Our target is a subunit of tubulin prefoldin from Pezizomycotina: MSKAPASSPKQQTLDLSTLSIQNLSAVKKQLDEELEHLTASFQKLRAAQAKFKECVKAIQNGVNPGVEGKTILIPLTQSLYVPGTLEDPGNVLVDVGTGYYVEKTTEKAIAFYNDKIKTVGNNLDDLEKIITQKTQNVKVVEDVLRQKVLQANAATSTS

We start from this 63-residue minibinder: GPPSINVDEKDLEVDLSGLSPEDQIAKLLRQYFSFDSYKALKKLYKNAGFDTSEAERPFPLNQ

Folding the sequences together gives this model.
Amino acid sequence: MSKAPASSPKQQTLDLSTLSIQNLSAVKKQLDEELEHLTASFQKLRAAQAKFKECVKAIQNGVNPGVEGKTILIPLTQSLYVPGTLEDPGNVLVDVGTGYYVEKTTEKAIAFYNDKIKTVGNNLDDLEKIITQKTQNVKVVEDVLRQKVLQANAATSTS
Amino acid sequence: GPPSINVDEKDLEVDLSGLSPEDQIAKLLRQYFSFDSYKALKKLYKNAGFDTSEAERPFPLNQ
Repeated sequence: MSKAPASSPKQQTLDLSTLSIQNLSAVKKQLDEELEHLTASFQKLRAAQAKFKECVKAIQNGVNPGVEGKTILIPLTQSLYVPGTLEDPGNVLVDVGTGYYVEKTTEKAIAFYNDKIKTVGNNLDDLEKIITQKTQNVKVVEDVLRQKVLQANAATSTS
Repeated sequence: GPPSINVDEKDLEVDLSGLSPEDQIAKLLRQYFSFDSYKALKKLYKNAGFDTSEAERPFPLNQ
């Protein structure tokens, strides 16, 4: 028992060429499913960002001091609702998450949504890089799998 | 050289006992990818202010 244990290797390079077609197919299927889930999450977050942008536009266009004391029935966006508080037209209710609303001035509401747009934008950029890396890994697995299938088919044909 | 994928197994706890060398490699890859996808989704949902409960499960592994 003379060799020291590999107590903290941080990275290991795994050779795919030794894997069977069955194992490569299982790995590829898992990667495809994970990539599908990440892509769906990307689209969901992108749609949320678009709704925040619509909220900013709706506030800028539809909520101003000139409408004080009037009933405003405006479907501003799918995610921004202005419940009728007629005394305070300079305030809006902001959806700060999944069903929670907080009263803010229009200026603070715009700042809130712009901050969310920026944060979501950064998360979208990070997620896009991860999706790109996984897509590259899928391609590596696919290439090895394709070669192994071709080799197996050629051996079957010749024998 | 040969087609390969680098994995960081420091935080990855996986039982490889009773497996052939090939099956050990396959299991490591599948667990690493599942854990990597879990971390990405958890960060995404947390930073976006969404409920993270959907992201805290590992991705299912197909057998």

Every structure and outcome here comes from a prediction model, so real binding may differ.

The site is long. At one end, a strand of the binder pairs with the target strand running from Q11 to D15. The binder's first helix then lies along the target's helices, passing N23, V27, E34 and L45 on one side and N137, K134 and N123 on the other. We build each candidate on the working design, meaning the best so far, and compare the two. Swaps always name binder residues.

We begin with F33L+P58L, which scores far above the starting design. In the first helix, F33 touches target V27, L31 and N137; the smaller leucine keeps L31, and its backbone hydrogen-bonds to target K134. In the second helix, P58 has no steady partner, whereas leucine rests against target H37. That added nonpolar contact may help, but the swaps come together, so we cannot divide the credit. Both enter the working design.

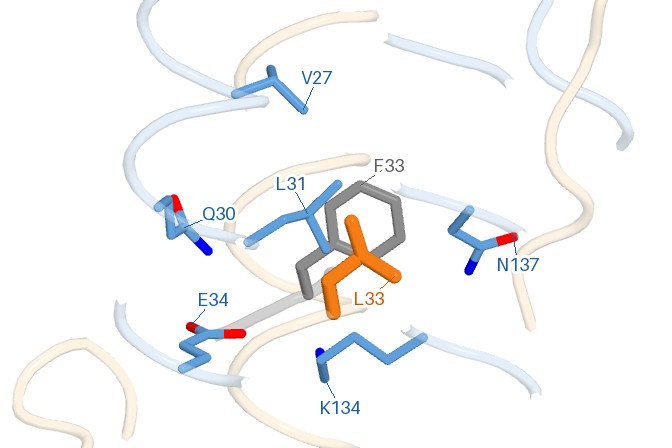
F33L beside target V27, L31, K134 and N137, with the old side chain gray, the new one orange and target residues blue. Each close-up shows one of several predicted models, with close polar atoms joined by dashes; some don't hold up in repeat predictions, and the text doesn't count them.

N6E+E22D scores level with the working design, which stays as it is. On the strand, position 6 trades a hydrogen bond to target T13 for contact with Q11. Early in the first helix, aspartate keeps glutamate's charge and its hydrogen bonds to target S20 and N23, so the shorter acid seems to do much the same job.

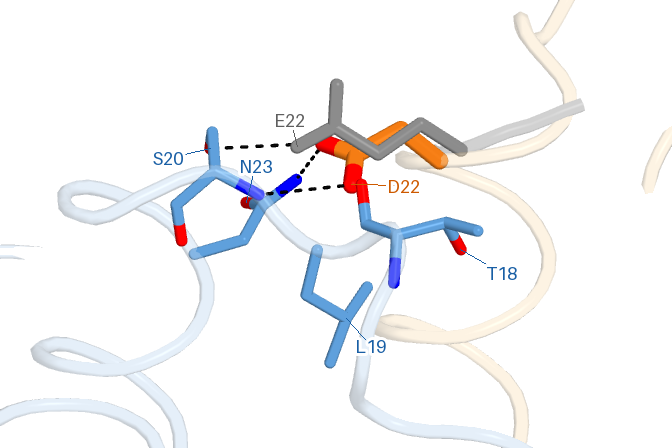
E22D with target L19, S20 and N23.

R30E is predicted to weaken binding. The helical arginine lies against target V27 and hydrogen-bonds to Q30. Glutamate still touches Q30 but loses V27 and the side-chain bond, while binder E22 lets go of target S20. Arginine's reach and its hydrogen-bond donors probably suit this spot, and we keep it.

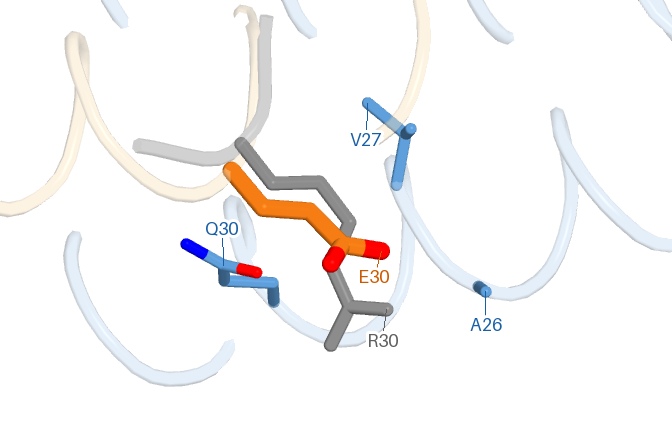
R30E with target A26, V27 and Q30.

With N6T+D36Q, the candidate is predicted to bind more tightly. Threonine, a residue at home in strands, preserves the hydrogen bond to target T13 and adds contact with Q11. On the helix, D36 only grazes target I130, while the longer glutamine settles against it and hydrogen-bonds to Q133 and K134, although binder A40 loses I130. Either swap could be responsible, and both carry forward.

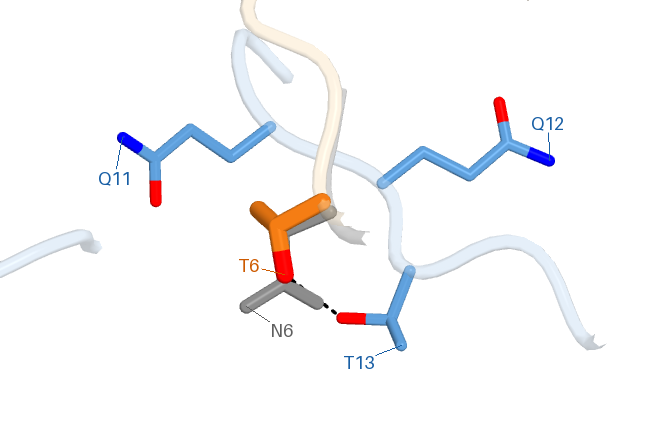
N6T with target Q11, Q12 and T13.

V7Q scores far below the working design. Valine pairs its backbone with target Q12 and sets its side chain against Q12 and L14. Glutamine holds no steady contact, and the backbone bonds from binder P3 and I5 to target L16 and L14 vanish too. A flexible polar residue here apparently unsettles the whole strand pairing. V7 stays.

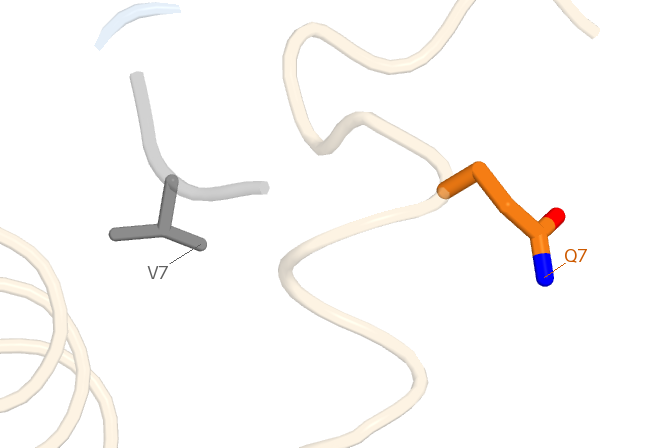
V7Q, with the old binder laid onto the new pose and no target residue near enough to draw.

L29Y+L44T is predicted to impair binding. Both sit in the first helix. Tyrosine keeps target L14 and V27 and adds L16, but binder I5 loses target N137. Threonine keeps target L45 and N123 while giving up V120 and L124. The ring may crowd the nearby strand, or threonine may suit the helix poorly. We take neither.

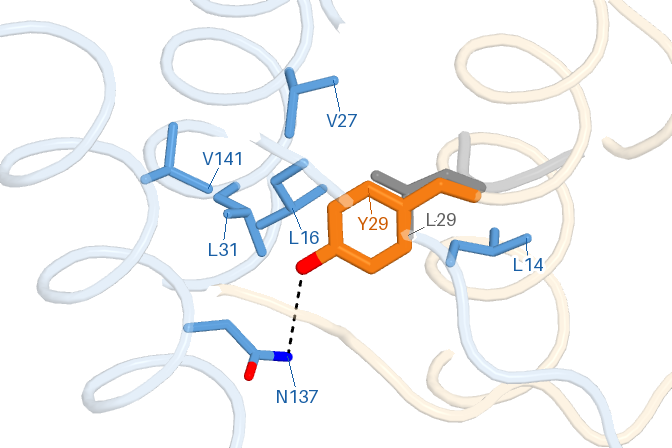
L29Y with target L14, L16, V27 and N137.

Q36S leaves predicted binding about where it is. Serine still hydrogen-bonds to target K134 but no longer reaches I130 or Q133. Elsewhere, binder K43 and E54 gain salt bridges to target D126 and K44. So glutamine's extra contacts may be dispensable, or the bridges may compensate. The working design retains Q36.

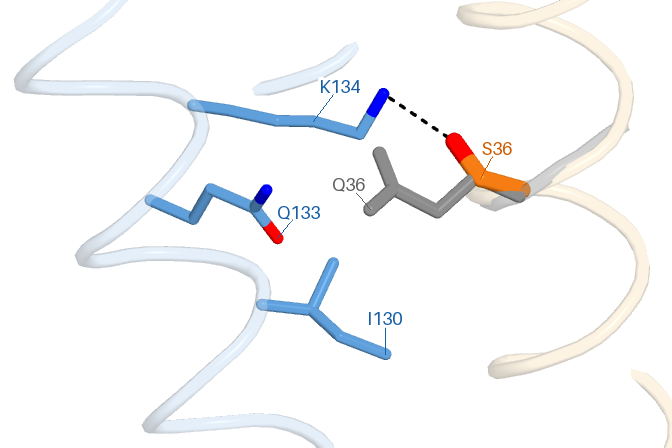
Q36S with target I130, Q133 and K134.

For E22A, the prediction is essentially unchanged. Glutamate touches target L19 and hydrogen-bonds to S20 and N23, whereas alanine merely brushes this area. Exposed hydrogen bonds often bring little net benefit, since water can take their place, and that may be the case here. We stay with E22.

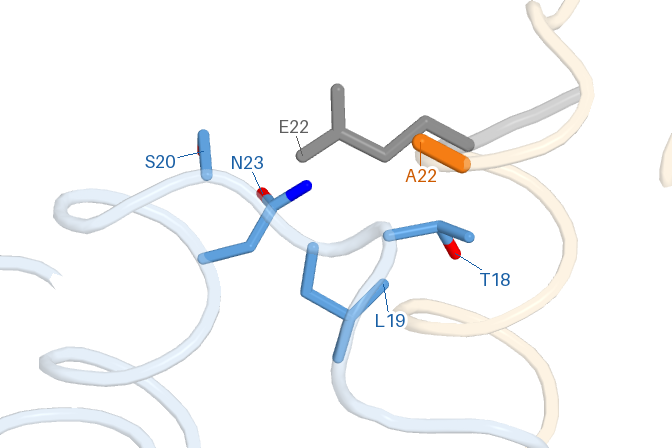
E22A with target T18, L19, S20 and N23.

S34I is predicted to strengthen binding. In the middle of the first helix, both residues make the same backbone hydrogen bond to target E34, so the contacts do not explain the gain. Isoleucine might steady the helix or help shield the interface from water. It joins the working design.

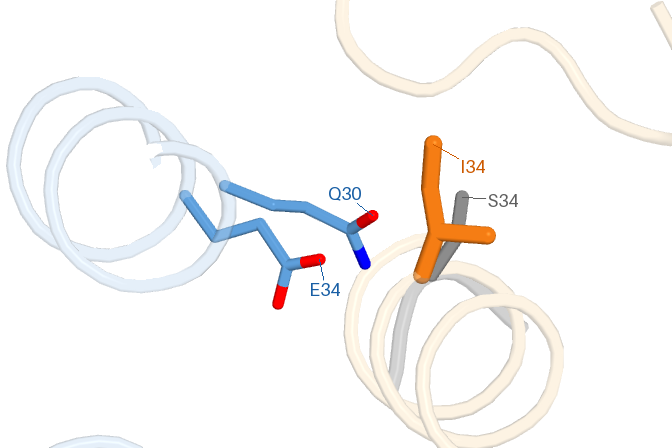
S34I with target Q30 and E34.

I25R scores on a par with the working design. From the first helix, isoleucine touches target L14 and L19. Arginine keeps L14, presumably through its hydrocarbon stem, and exchanges L19 for hydrogen bonding to target T18. It looks like an even trade, and I25 remains.

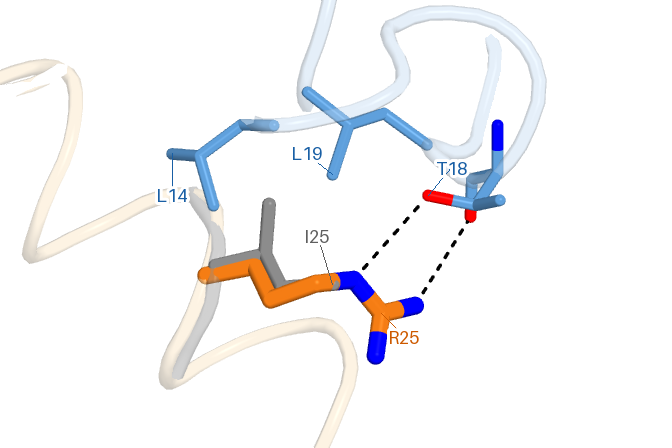
I25R with target L14, T18 and L19.

The candidate carrying A48F+G49H is predicted to bind more weakly. At the end of the first helix, alanine only skims target L45, F52 and V120, and phenylalanine presses against them. In the following loop, histidine stays as loosely engaged near target G97 and K116 as glycine. Meanwhile binder N47 loses target T119 and N123, suggesting that added bulk shifts the helix end. Neither swap is kept.

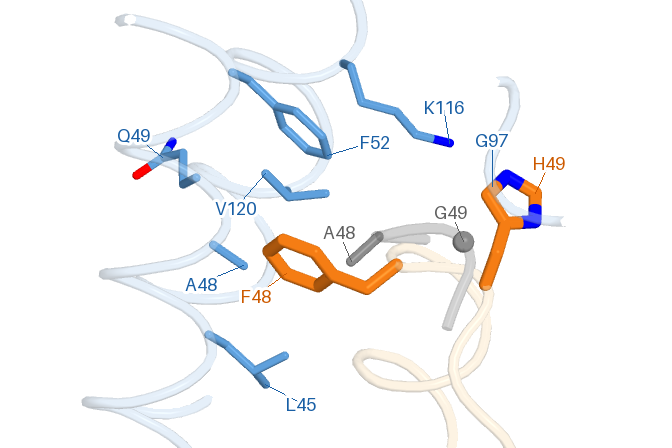
A48F+G49H with target L45, F52, G97, K116 and V120.

V7T+I25Q scores below the working design. Threonine has valine's shape and preserves the backbone pairing with target Q12, but it puts a hydroxyl in place of a methyl and loses L14. Glutamine gives up isoleucine's firm contact with target L14 and L19. Both swaps withdraw nonpolar surface from target L14, a plausible cause, and we leave both behind.

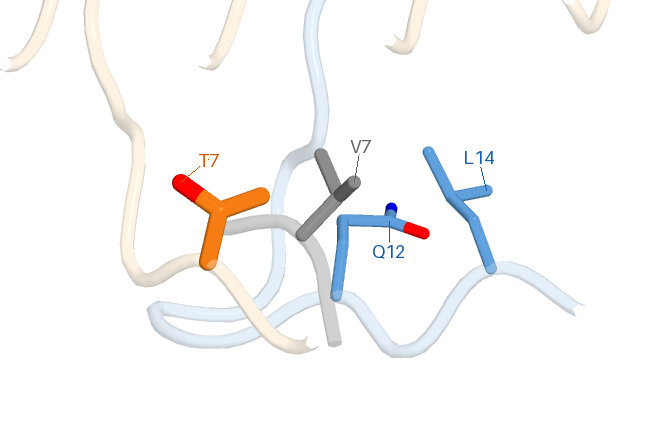
V7T with target Q12 and L14.

P3M+I25A makes no appreciable difference to predicted binding. In the loop before the strand, methionine reproduces proline's backbone bond to target L16 and its contact with V144. Alanine largely withdraws from target L14 and L19. Position 25 therefore looks tolerant, which points to V7T as the likelier culprit in the previous candidate. The working design is unchanged.

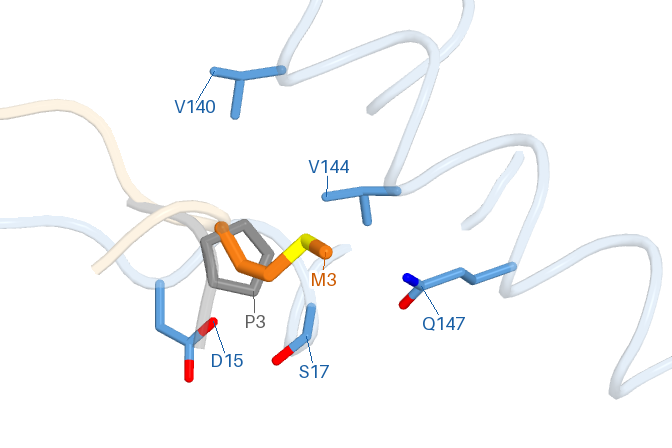
P3M with target D15, S17, V140 and V144.

I25V+L33F scores about the same as the working design and is not adopted. Valine maintains the contacts with target L14 and L19. Phenylalanine keeps target L31 and regains V27 and N137, with no evident benefit. Since undoing F33L seems to cost little, P58L may account for our first gain, though we have not seen it alone.

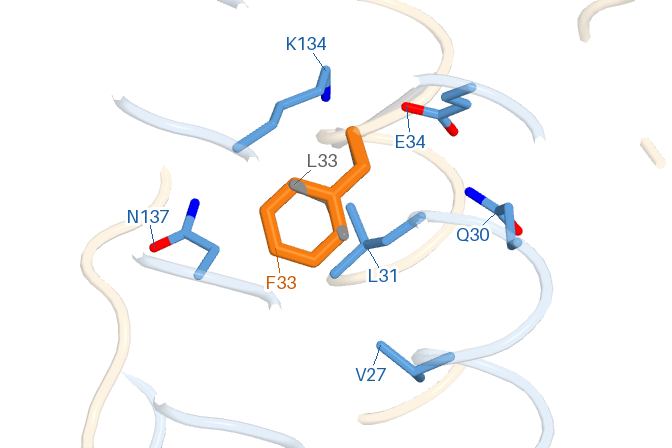
L33F with target V27, L31, K134 and N137.

L29Y+R30K is predicted to weaken binding. Tyrosine again adds target L16 to leucine's contacts. Lysine preserves the positive charge and still lies against target V27 and Q30, but lacks arginine's side-chain hydrogen bond to Q30. Both tyrosine at 29 and the loss of that bond have accompanied earlier setbacks, so either could matter. We keep L29 and R30.

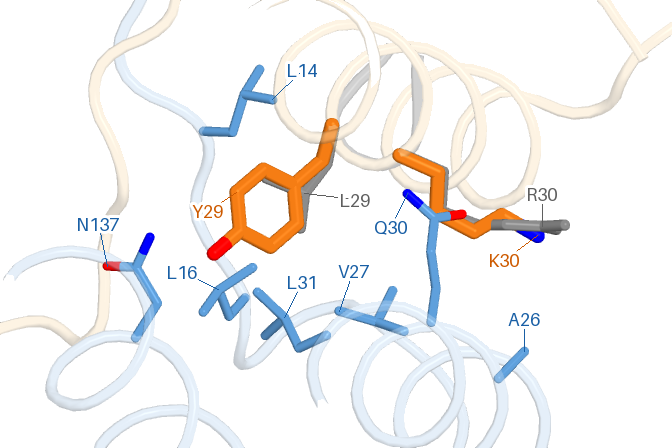
L29Y+R30K with target L14, L16, V27 and Q30.

With P2R+T6Q, predicted binding holds steady. Near the binder's N terminus, proline has no lasting contact, while arginine forms a salt bridge with target D15. On the strand, glutamine hydrogen-bonds to target Q11 in place of T13. These polar contacts may be too exposed to count for much, and neither swap carries forward.

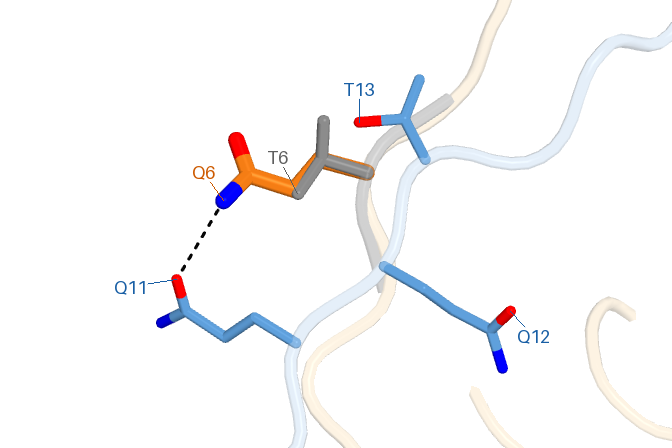
T6Q with target Q11, Q12 and T13.

K43S+L44A is predicted to improve binding. Late in the first helix, lysine simply leans on target N123, whereas serine hydrogen-bonds to it. Alanine retains leucine's contacts with target L45 and N123 but loses L124. Smaller side chains may let the helix sit more comfortably, and alanine favors a helix more than the threonine we saw here earlier. Their effects are not separated, and both enter the working design.

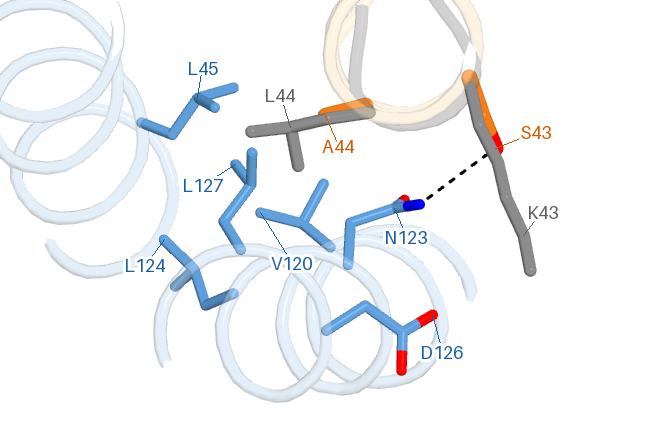
K43S+L44A with target L45, N123 and L124.

L29M+A48W scores far below the working design. Methionine adds target L16 and L19 to leucine's contacts, and tryptophan presses on target L45, F52 and V120, which alanine only skims. But binder S43 and Y45 lose their hydrogen bonds to target N123 and S41, and binder A44 loses target L45. As with phenylalanine, a large ring at 48 may push its neighbors away, though methionine could contribute. We keep neither.

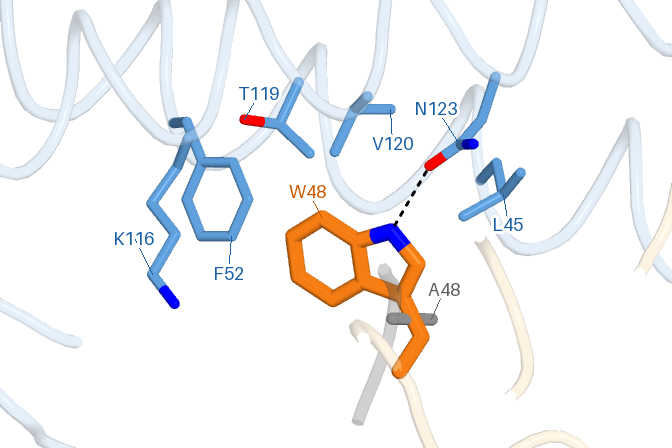
A48W with target L45, F52, V120 and N123, the old binder laid onto the new pose.

A26R is predicted to impair binding. This first-helix alanine sits against target N23. Arginine adds a hydrogen bond there, but binder D23 loses its own bond to that residue, and binder E22 and R30 lose close contact with target S20 and V27. The long side chain seems to disturb a snug fit, so alanine stays.

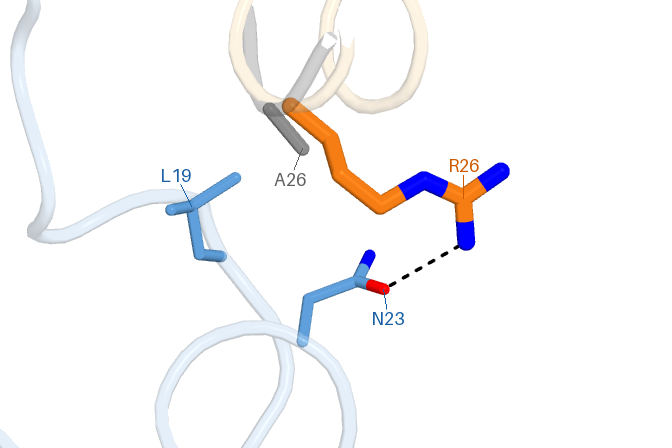
A26R with target L19 and N23.

The best design overall carries N6T+F33L+S34I+D36Q+K43S+L44A+P58L. It scores far above the start, and its interface is predicted with confidence. Here is its sequence: GPPSITVDEKDLEVDLSGLSPEDQIAKLLRQYLIFQSYKALKSAYKNAGFDTSEAERLFPLNQ

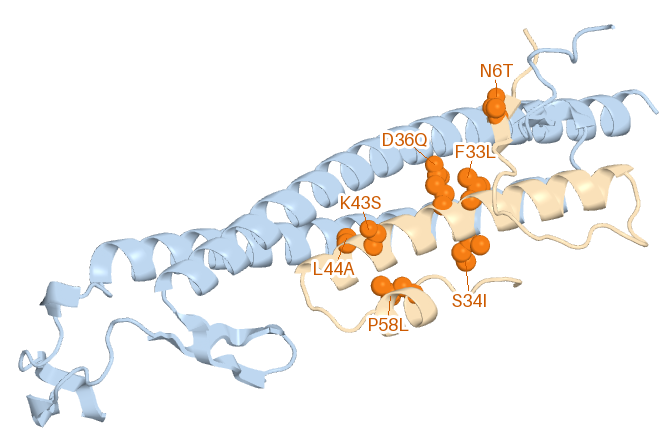
The whole final complex, with the target pale blue, the binder pale orange and side chains that differ from the start as orange spheres.

So what does this target want from a binder? The predictions favor backbone pairing from binder positions 3, 5 and 7, with nonpolar I5, V7, L28 and L29 gathered around target L14. Along the first helix, they favor a small alanine at 26, arginine at 30 reaching target Q30, and isoleucine over serine at 34. Leucine or phenylalanine at 33 can cover target L31, while polar residues at 36 and 37 meet target K134. Serine at 43 with alanine at 44 suits the surface around target N123 and L45, and leucine at 58 meets target H37, though these preferences come from paired swaps.

Binder positions 2, 3, 6, 22 and 25 appear to leave room for choice of side chain. The predictions argue against a polar residue at 7, arginine at 26 and, less certainly, large rings at 29 or 48. Those bulky residues gain contacts of their own, yet in each modelled complex other binder residues lose theirs.